The target is a type II toxin-antitoxin system VapC family toxin from a Chloroflexota bacterium.

Target sequence: MDEQIARAVSISFDTSALIYYLEKIQPYRAWLEPVIESMVAGRRWAFLSVIAEAELLVLPMRQGNREALDRLESLLTHSSITIVSLDRELAANAASFRARLNVSLMDAIIVATAVASGCDALIGNDRTCARRVTDIPYVYLDEVVGERPA

Starting minibinder sequence: SKKEKFKRLRELKGEFYEMRDDPDTPIEEIKKQYKKIEKVYFALGEPRNAENLLKFLKKLEKKRKAAQ

Backbone model:
């Protein structure tokens, strides 16, 4: 598991992983911090589904929290991050993942995005995806926290 | 194909960051690399991602000129 992330240059995240980082949720934040730091430094880069972007925006928009929105915008427009739009081809790929694996549609979109983008790993915390997704290395946070952070 | 465009994008961005980290790489070579990346982003229908990288490049250029 650590070997997979140590070699991963392009990565994706589900929404939970990004929330854990942004809201400093331990022990996930401690594990995620060096991964995110390497992205900010430009040593790794991310491909993120526009669905994850949408999910991250809901709470600060509901609260009218301009400072949180500005911080999130700075993160999501970082040069090492590509936000991947959901087009019809990607939606069809997501439908195929959902049909085959019986994962939620939102999870299927996130998985399909990571696969289509050619990511080396998808970091997330969904148990069903961790058990059923084989098309891309899935780094399951509940299993790796307690190991040395990458 | 879209898969090949993403693969190309990954390769080009990796090279871009290596160039950024090498102080001996002229800014003009980094600009040429950006143009290759821009073409792939446009072909993917992702012009906003290209704009974000361009903003980063403009900051990098200004920083390098100020250090001269």

All structures and binding outcomes described here come from computational prediction rather than measurement.

The binder mutation F6A is predicted to weaken binding relative to the starting design. F6 lies in the binder's first helix, with its ring resting against target residues F47, V84, A116 and S117. Alanine leaves only a methyl group to cover this largely nonpolar patch, and the variant cannot be placed on the target with confidence, which suggests that the ring serves as an anchor. The starting design remains the template, the best design so far and the one on which the next variant is built.

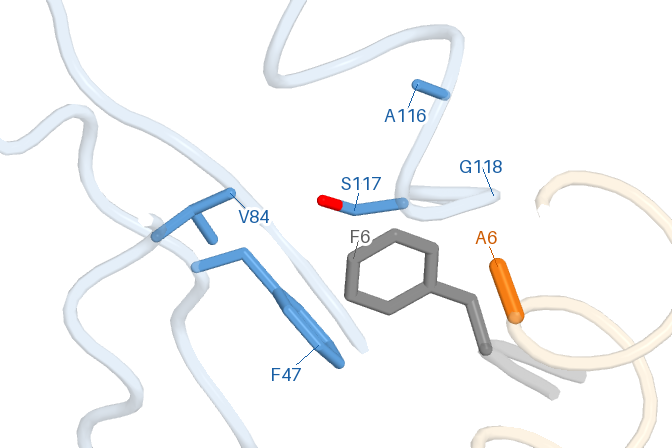
F6A near target residues F47, V84, A116 and S117, with the old side chain in gray, the new one in orange and the target's residues in blue. Dashes in these pictures mark polar contacts in a single prediction; some don't hold up in repeat predictions, and the text doesn't count them.

With E46Q, predicted affinity is lower. Binder residue E46, in the loop between the second and third helices, hydrogen bonds to both the backbone and the side chain of target S85. Glutamine is similar in size but replaces the charged carboxylate with a neutral amide, generally a weaker acceptor. No reliable bound arrangement emerges, so the charged group may be important here, and E46 is retained.

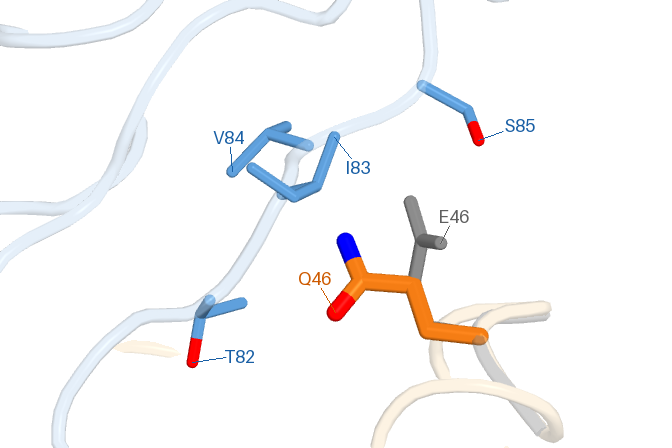
E46Q, with the variant laid onto the template's pose, near target residues V84 and S85.

K13A leaves predicted binding essentially unchanged. In the binder's first helix, K13 donates a hydrogen bond to the backbone of target S79. Alanine gives up that bond and instead touches target W45, so a small nonpolar contact may be compensating for the lost polar one. The mutation is not adopted.

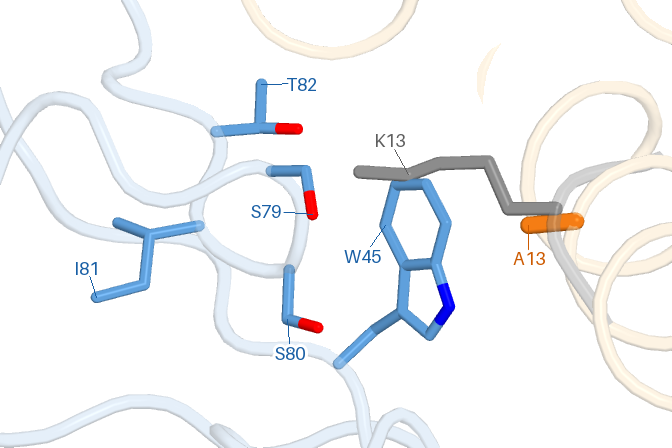
K13A beside target residues W45 and S79.

The double mutation K13I/Y41K is predicted to diminish binding. It removes the bond from binder K13 to target S79, along with the ring of Y41, which projects from the second helix to lie against target T82 and hydrogen bond with it. The variant's position on the target is uncertain. Since K13A tolerates losing the lysine, suspicion falls on Y41K, but isoleucine's branching close to the backbone could also fit poorly in a helix. Neither mutation is tested alone, and neither is kept.

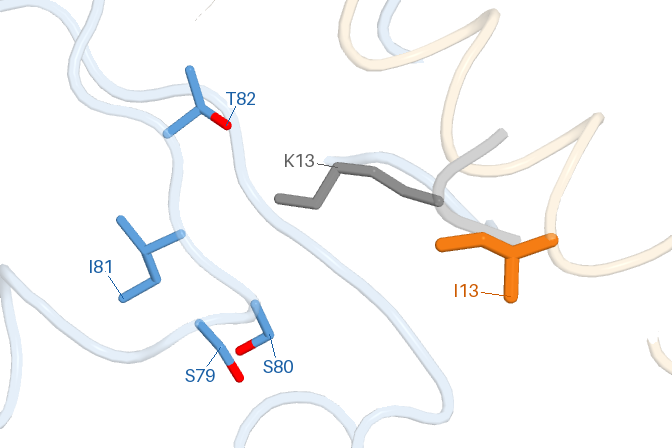
K13I, with the variant laid onto the template's pose, near target residues S79, S80, I81 and T82.

K13L is predicted to boost binding. Like alanine, leucine trades the hydrogen bond to target S79 for contact with target W45. It offers more nonpolar surface to the tryptophan ring, however, and is well suited to a helix, which may explain why it gains where alanine only breaks even. This variant becomes the template.

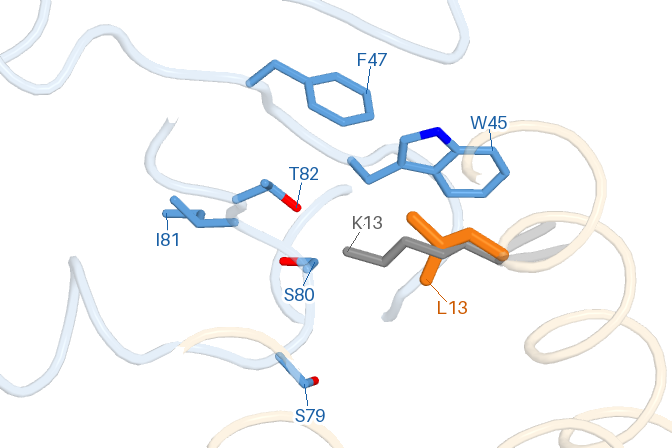
K13L among target residues W45, F47 and S79.

Predicted affinity is higher with Y17F. One helical turn beyond L13, binder Y17 sits against target G42 and W45 and forms hydrogen bonds to the backbone and side chain of target S79. Phenylalanine loses those bonds but preserves the ring contacts and now lies against S79 as well. A hydroxyl must shed water to enter an interface, and its bonds here may not repay that cost. Y17F joins K13L in the template.

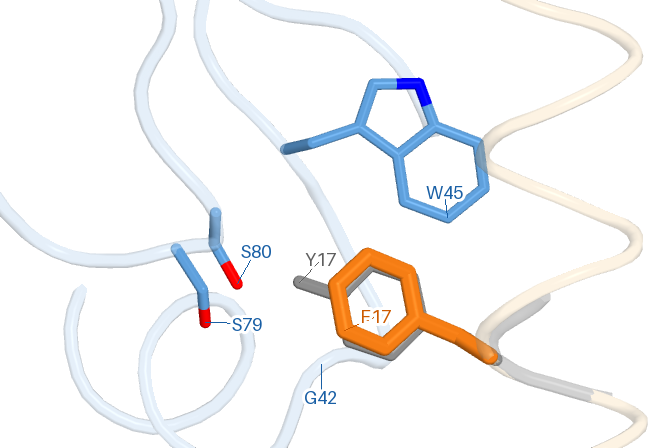
Y17F beside target residues G42, W45 and S79.

Combining R10P/F56M is predicted to weaken binding. In the template, R10 of the first helix contacts target F47 and G118 and hydrogen bonds to the backbone of S117, while F56 of the third helix rests on target S79. P10 touches W45 and F47 but makes no such bond, and M56 only grazes S79. Binder K3 and K7 pick up contact with G118, and F6 loses contact with A116. Proline may distort the helix, although the cost cannot be divided between the two mutations. Both are discarded.

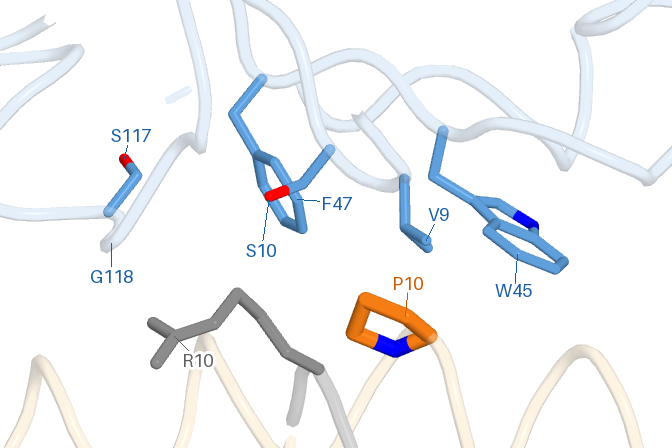
R10P near target residues W45, F47, S117 and G118.

For F6L, predicted affinity is much lower. Leucine still reaches target V84, A116 and S117, but the contact with F47 disappears. Binder R10 also loses its bond to the S117 backbone, and new contacts from binder K2 to target S85, D87 and L90 do not make up the difference. Together with F6A, this suggests that nonpolar character alone is insufficient and that the site needs the reach and flat face of an aromatic ring. F6 stays.

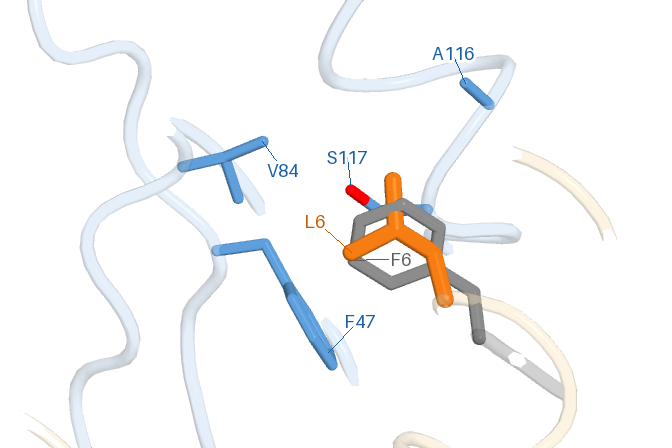
F6L among target residues F47, V84, A116 and S117.

R20P is predicted to diminish binding. Toward the end of the binder's first helix, R20 hydrogen bonds to the backbone of target A41. Proline has no donor to offer and makes no persistent contact with the target, although binder F17 gains a contact with target S80. The lost bond, a disturbed helix or both could be responsible. The template is unchanged.

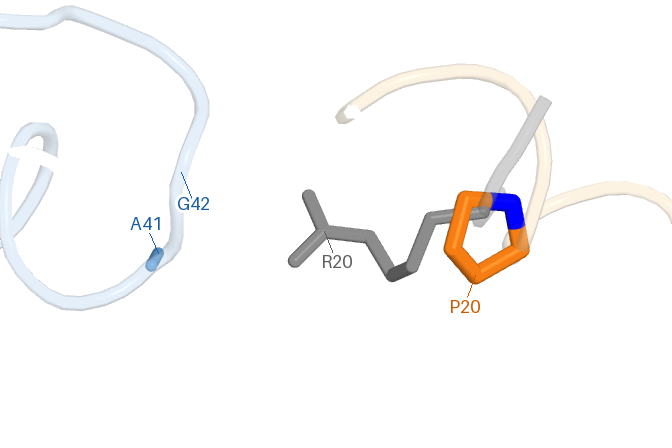
R20P near target residues A41 and G42.

N52Q also lowers predicted affinity. Binder N52, in the third helix, lies against target T77, and glutamine does the same. The contacts therefore do not explain the result, though the extra methylene group may make for a looser or more crowded fit. Asparagine is retained.

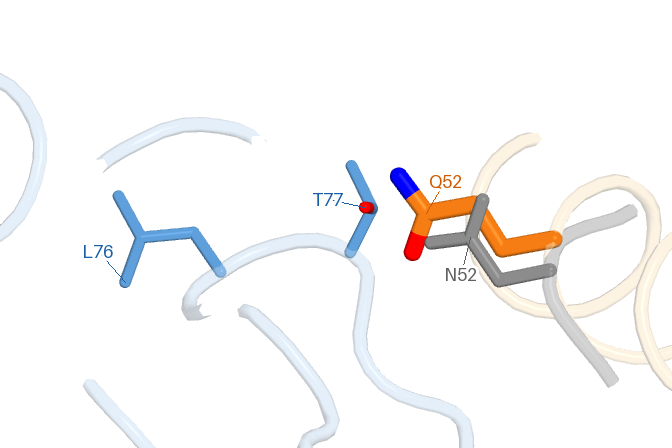
N52Q beside target residues L76 and T77.

The R20A variant is predicted to bind more weakly than the template. Alanine cannot reach the backbone of target A41, and binder position 20 again has no lasting contact with the target. Because alanine is readily accommodated in helices, this result points to the missing long, positively charged donor as a cost shared with R20P. The mutation is set aside.

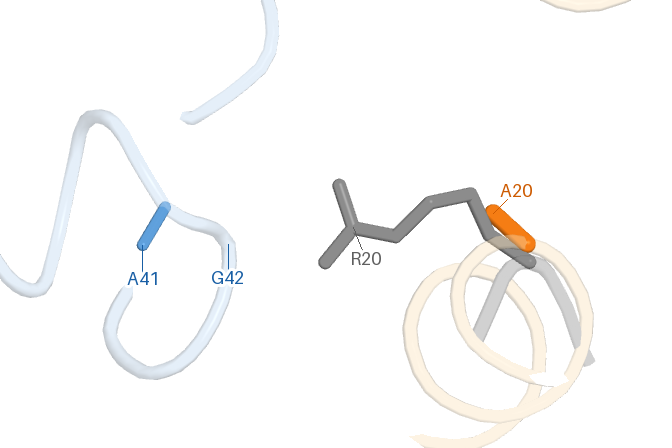
R20A near target residues A41 and G42.

R20K/K55R is predicted to strengthen binding. Lysine preserves the hydrogen bond from binder position 20 to the backbone of target A41, the bond that proline and alanine both lose. In the third helix, K55 has no regular contact with the target, whereas R55 brushes target T77. Both exchanges conserve positive charge, and the gain cannot be assigned to either alone. The two mutations enter the template together.

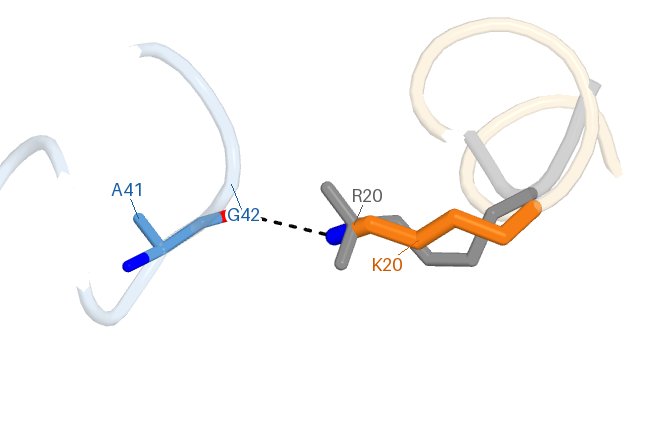
R20K near target residues A41 and G42.

R48L makes no appreciable difference to predicted affinity. Neither arginine nor leucine at this position in the binder's third helix makes sustained contact with the target. A nonpolar side chain presumably has little to gain without a surface to cover, and the template keeps R48.

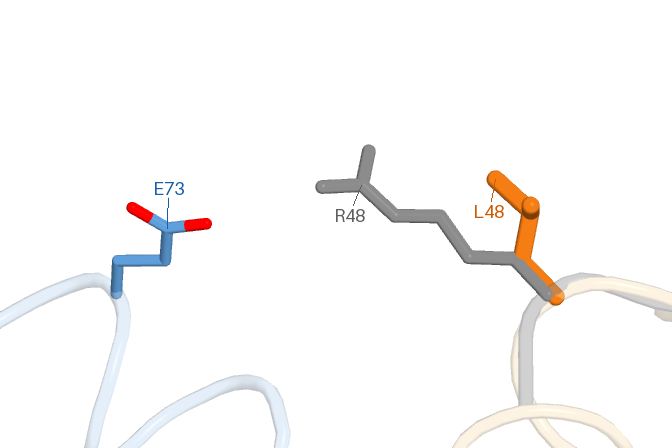
R48L with target residue E73.

E18A is predicted to boost binding. Binder position 18 is next to F17 in the first helix, but neither glutamate nor alanine engages the target, so direct contacts do not account for the gain. Alanine may stabilize the helix that presents L13, F17 and K20, or removing a negative charge may help near an acidic target. E18A is carried forward.

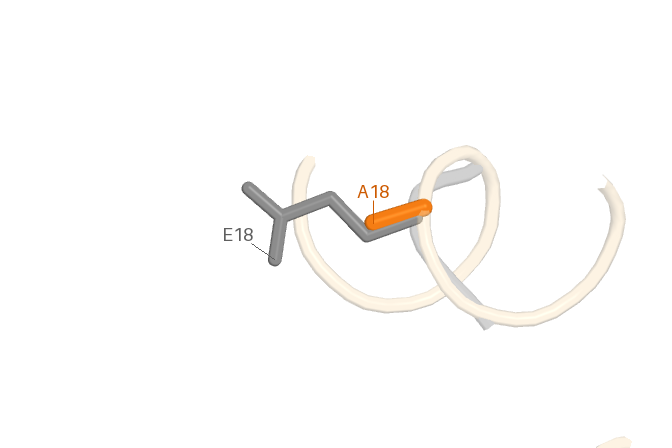
E18A, with no target residue close enough to be drawn.

Predicted affinity falls with F17H. In the current template, binder F17 lies against target G42, W45 and S80. The smaller, more polar histidine ring keeps G42 and W45 but loses S80. Phenylalanine has now outperformed both tyrosine and histidine, which suggests that this site prefers a ring without polar atoms. F17 remains in place.

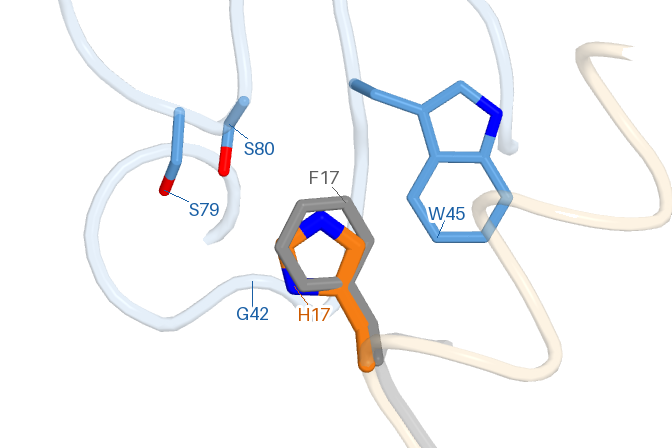
F17H among target residues G42, W45, S79 and S80.

N49E is predicted to weaken binding. Early in the binder's third helix, N49 contacts target T82 and hydrogen bonds to the backbone of I83. Glutamate retains both interactions and adds packing against I83, but binder E46 no longer packs against target S85. A longer side chain with a second negative charge near E46 may unsettle this part of the interface. The mutation is not kept.

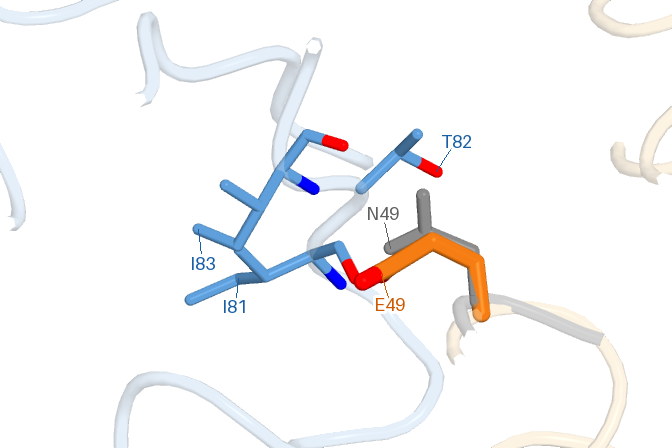
N49E beside target residues I81, T82 and I83.

L53N is predicted to diminish binding sharply. Binder L53, in the third helix, makes only glancing contact with target S79. Asparagine forms a hydrogen bond to the S79 backbone, and binder N52 and R55 gain bonds to the backbone of target T77, so the contacts alone would suggest an improvement. A plausible explanation is that leucine supports the binder's own hydrophobic core, a role for which polar asparagine is poorly suited. L53 is retained.

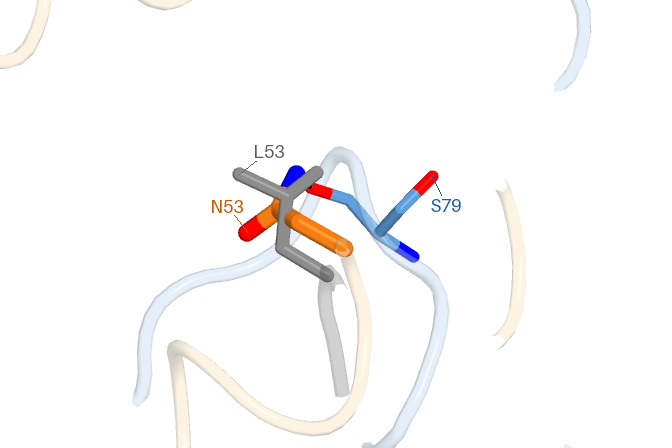
L53N beside target residue S79.

The best design carries K13L/Y17F/E18A/R20K/K55R. It has a confidently modelled interface and is predicted to bind far more strongly than the starting design.

Final sequence: SKKEKFKRLRELLGEFFAMKDDPDTPIEEIKKQYKKIEKVYFALGEPRNAENLLRFLKKLEKKRKAAQ

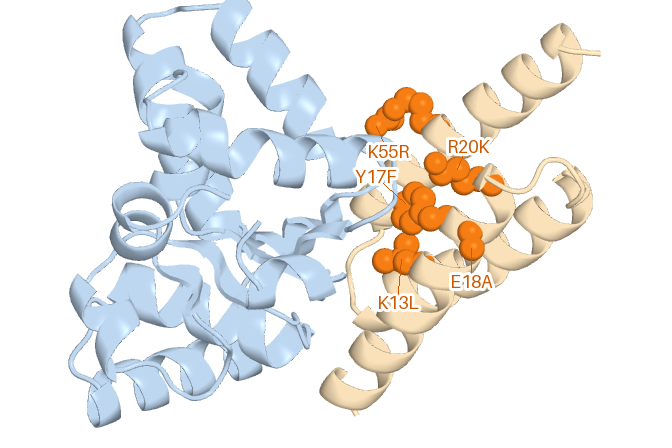
The final complex, with the target in pale blue, the binder in pale orange and the side chains that differ from the start shown as orange spheres.

Against this target, the predictions favor a binder whose first helix lays nonpolar side chains over F47 and W45. Phenylalanine is preferred at binder position 6, where it spans target F47, V84, A116 and S117. Leucine at 13 and phenylalanine at 17 cover target W45 and are favored over the starting residues that hydrogen bond to S79. Binder L9 and R10 add contact with F47, and K2 forms a salt bridge with target D87, although none of these three is tested in isolation.

Around this nonpolar center, the predictions favor particular polar groups: a long, positively charged donor at binder position 20 for the backbone of target A41, glutamate at 46 for S85, and asparagines at 49 and 52 for I83 and T77. Binder Y41 on target T82 and F56 on S79 appear worth keeping, with the caution that each is changed only as part of a pair. Away from the interface, alanine is favored over glutamate at position 18.

The changes to avoid, on these predictions, are shrinking F6, putting polar rings at 17, removing the donor at 20, neutralizing E46, lengthening the side chains at 49 or 52, and making L53 polar. Proline in the first helix also appears only in variants with lower predicted affinity. An added hydrogen bond is not in itself a sign of progress, and the predictions favor preserving nonpolar packing ahead of gaining one.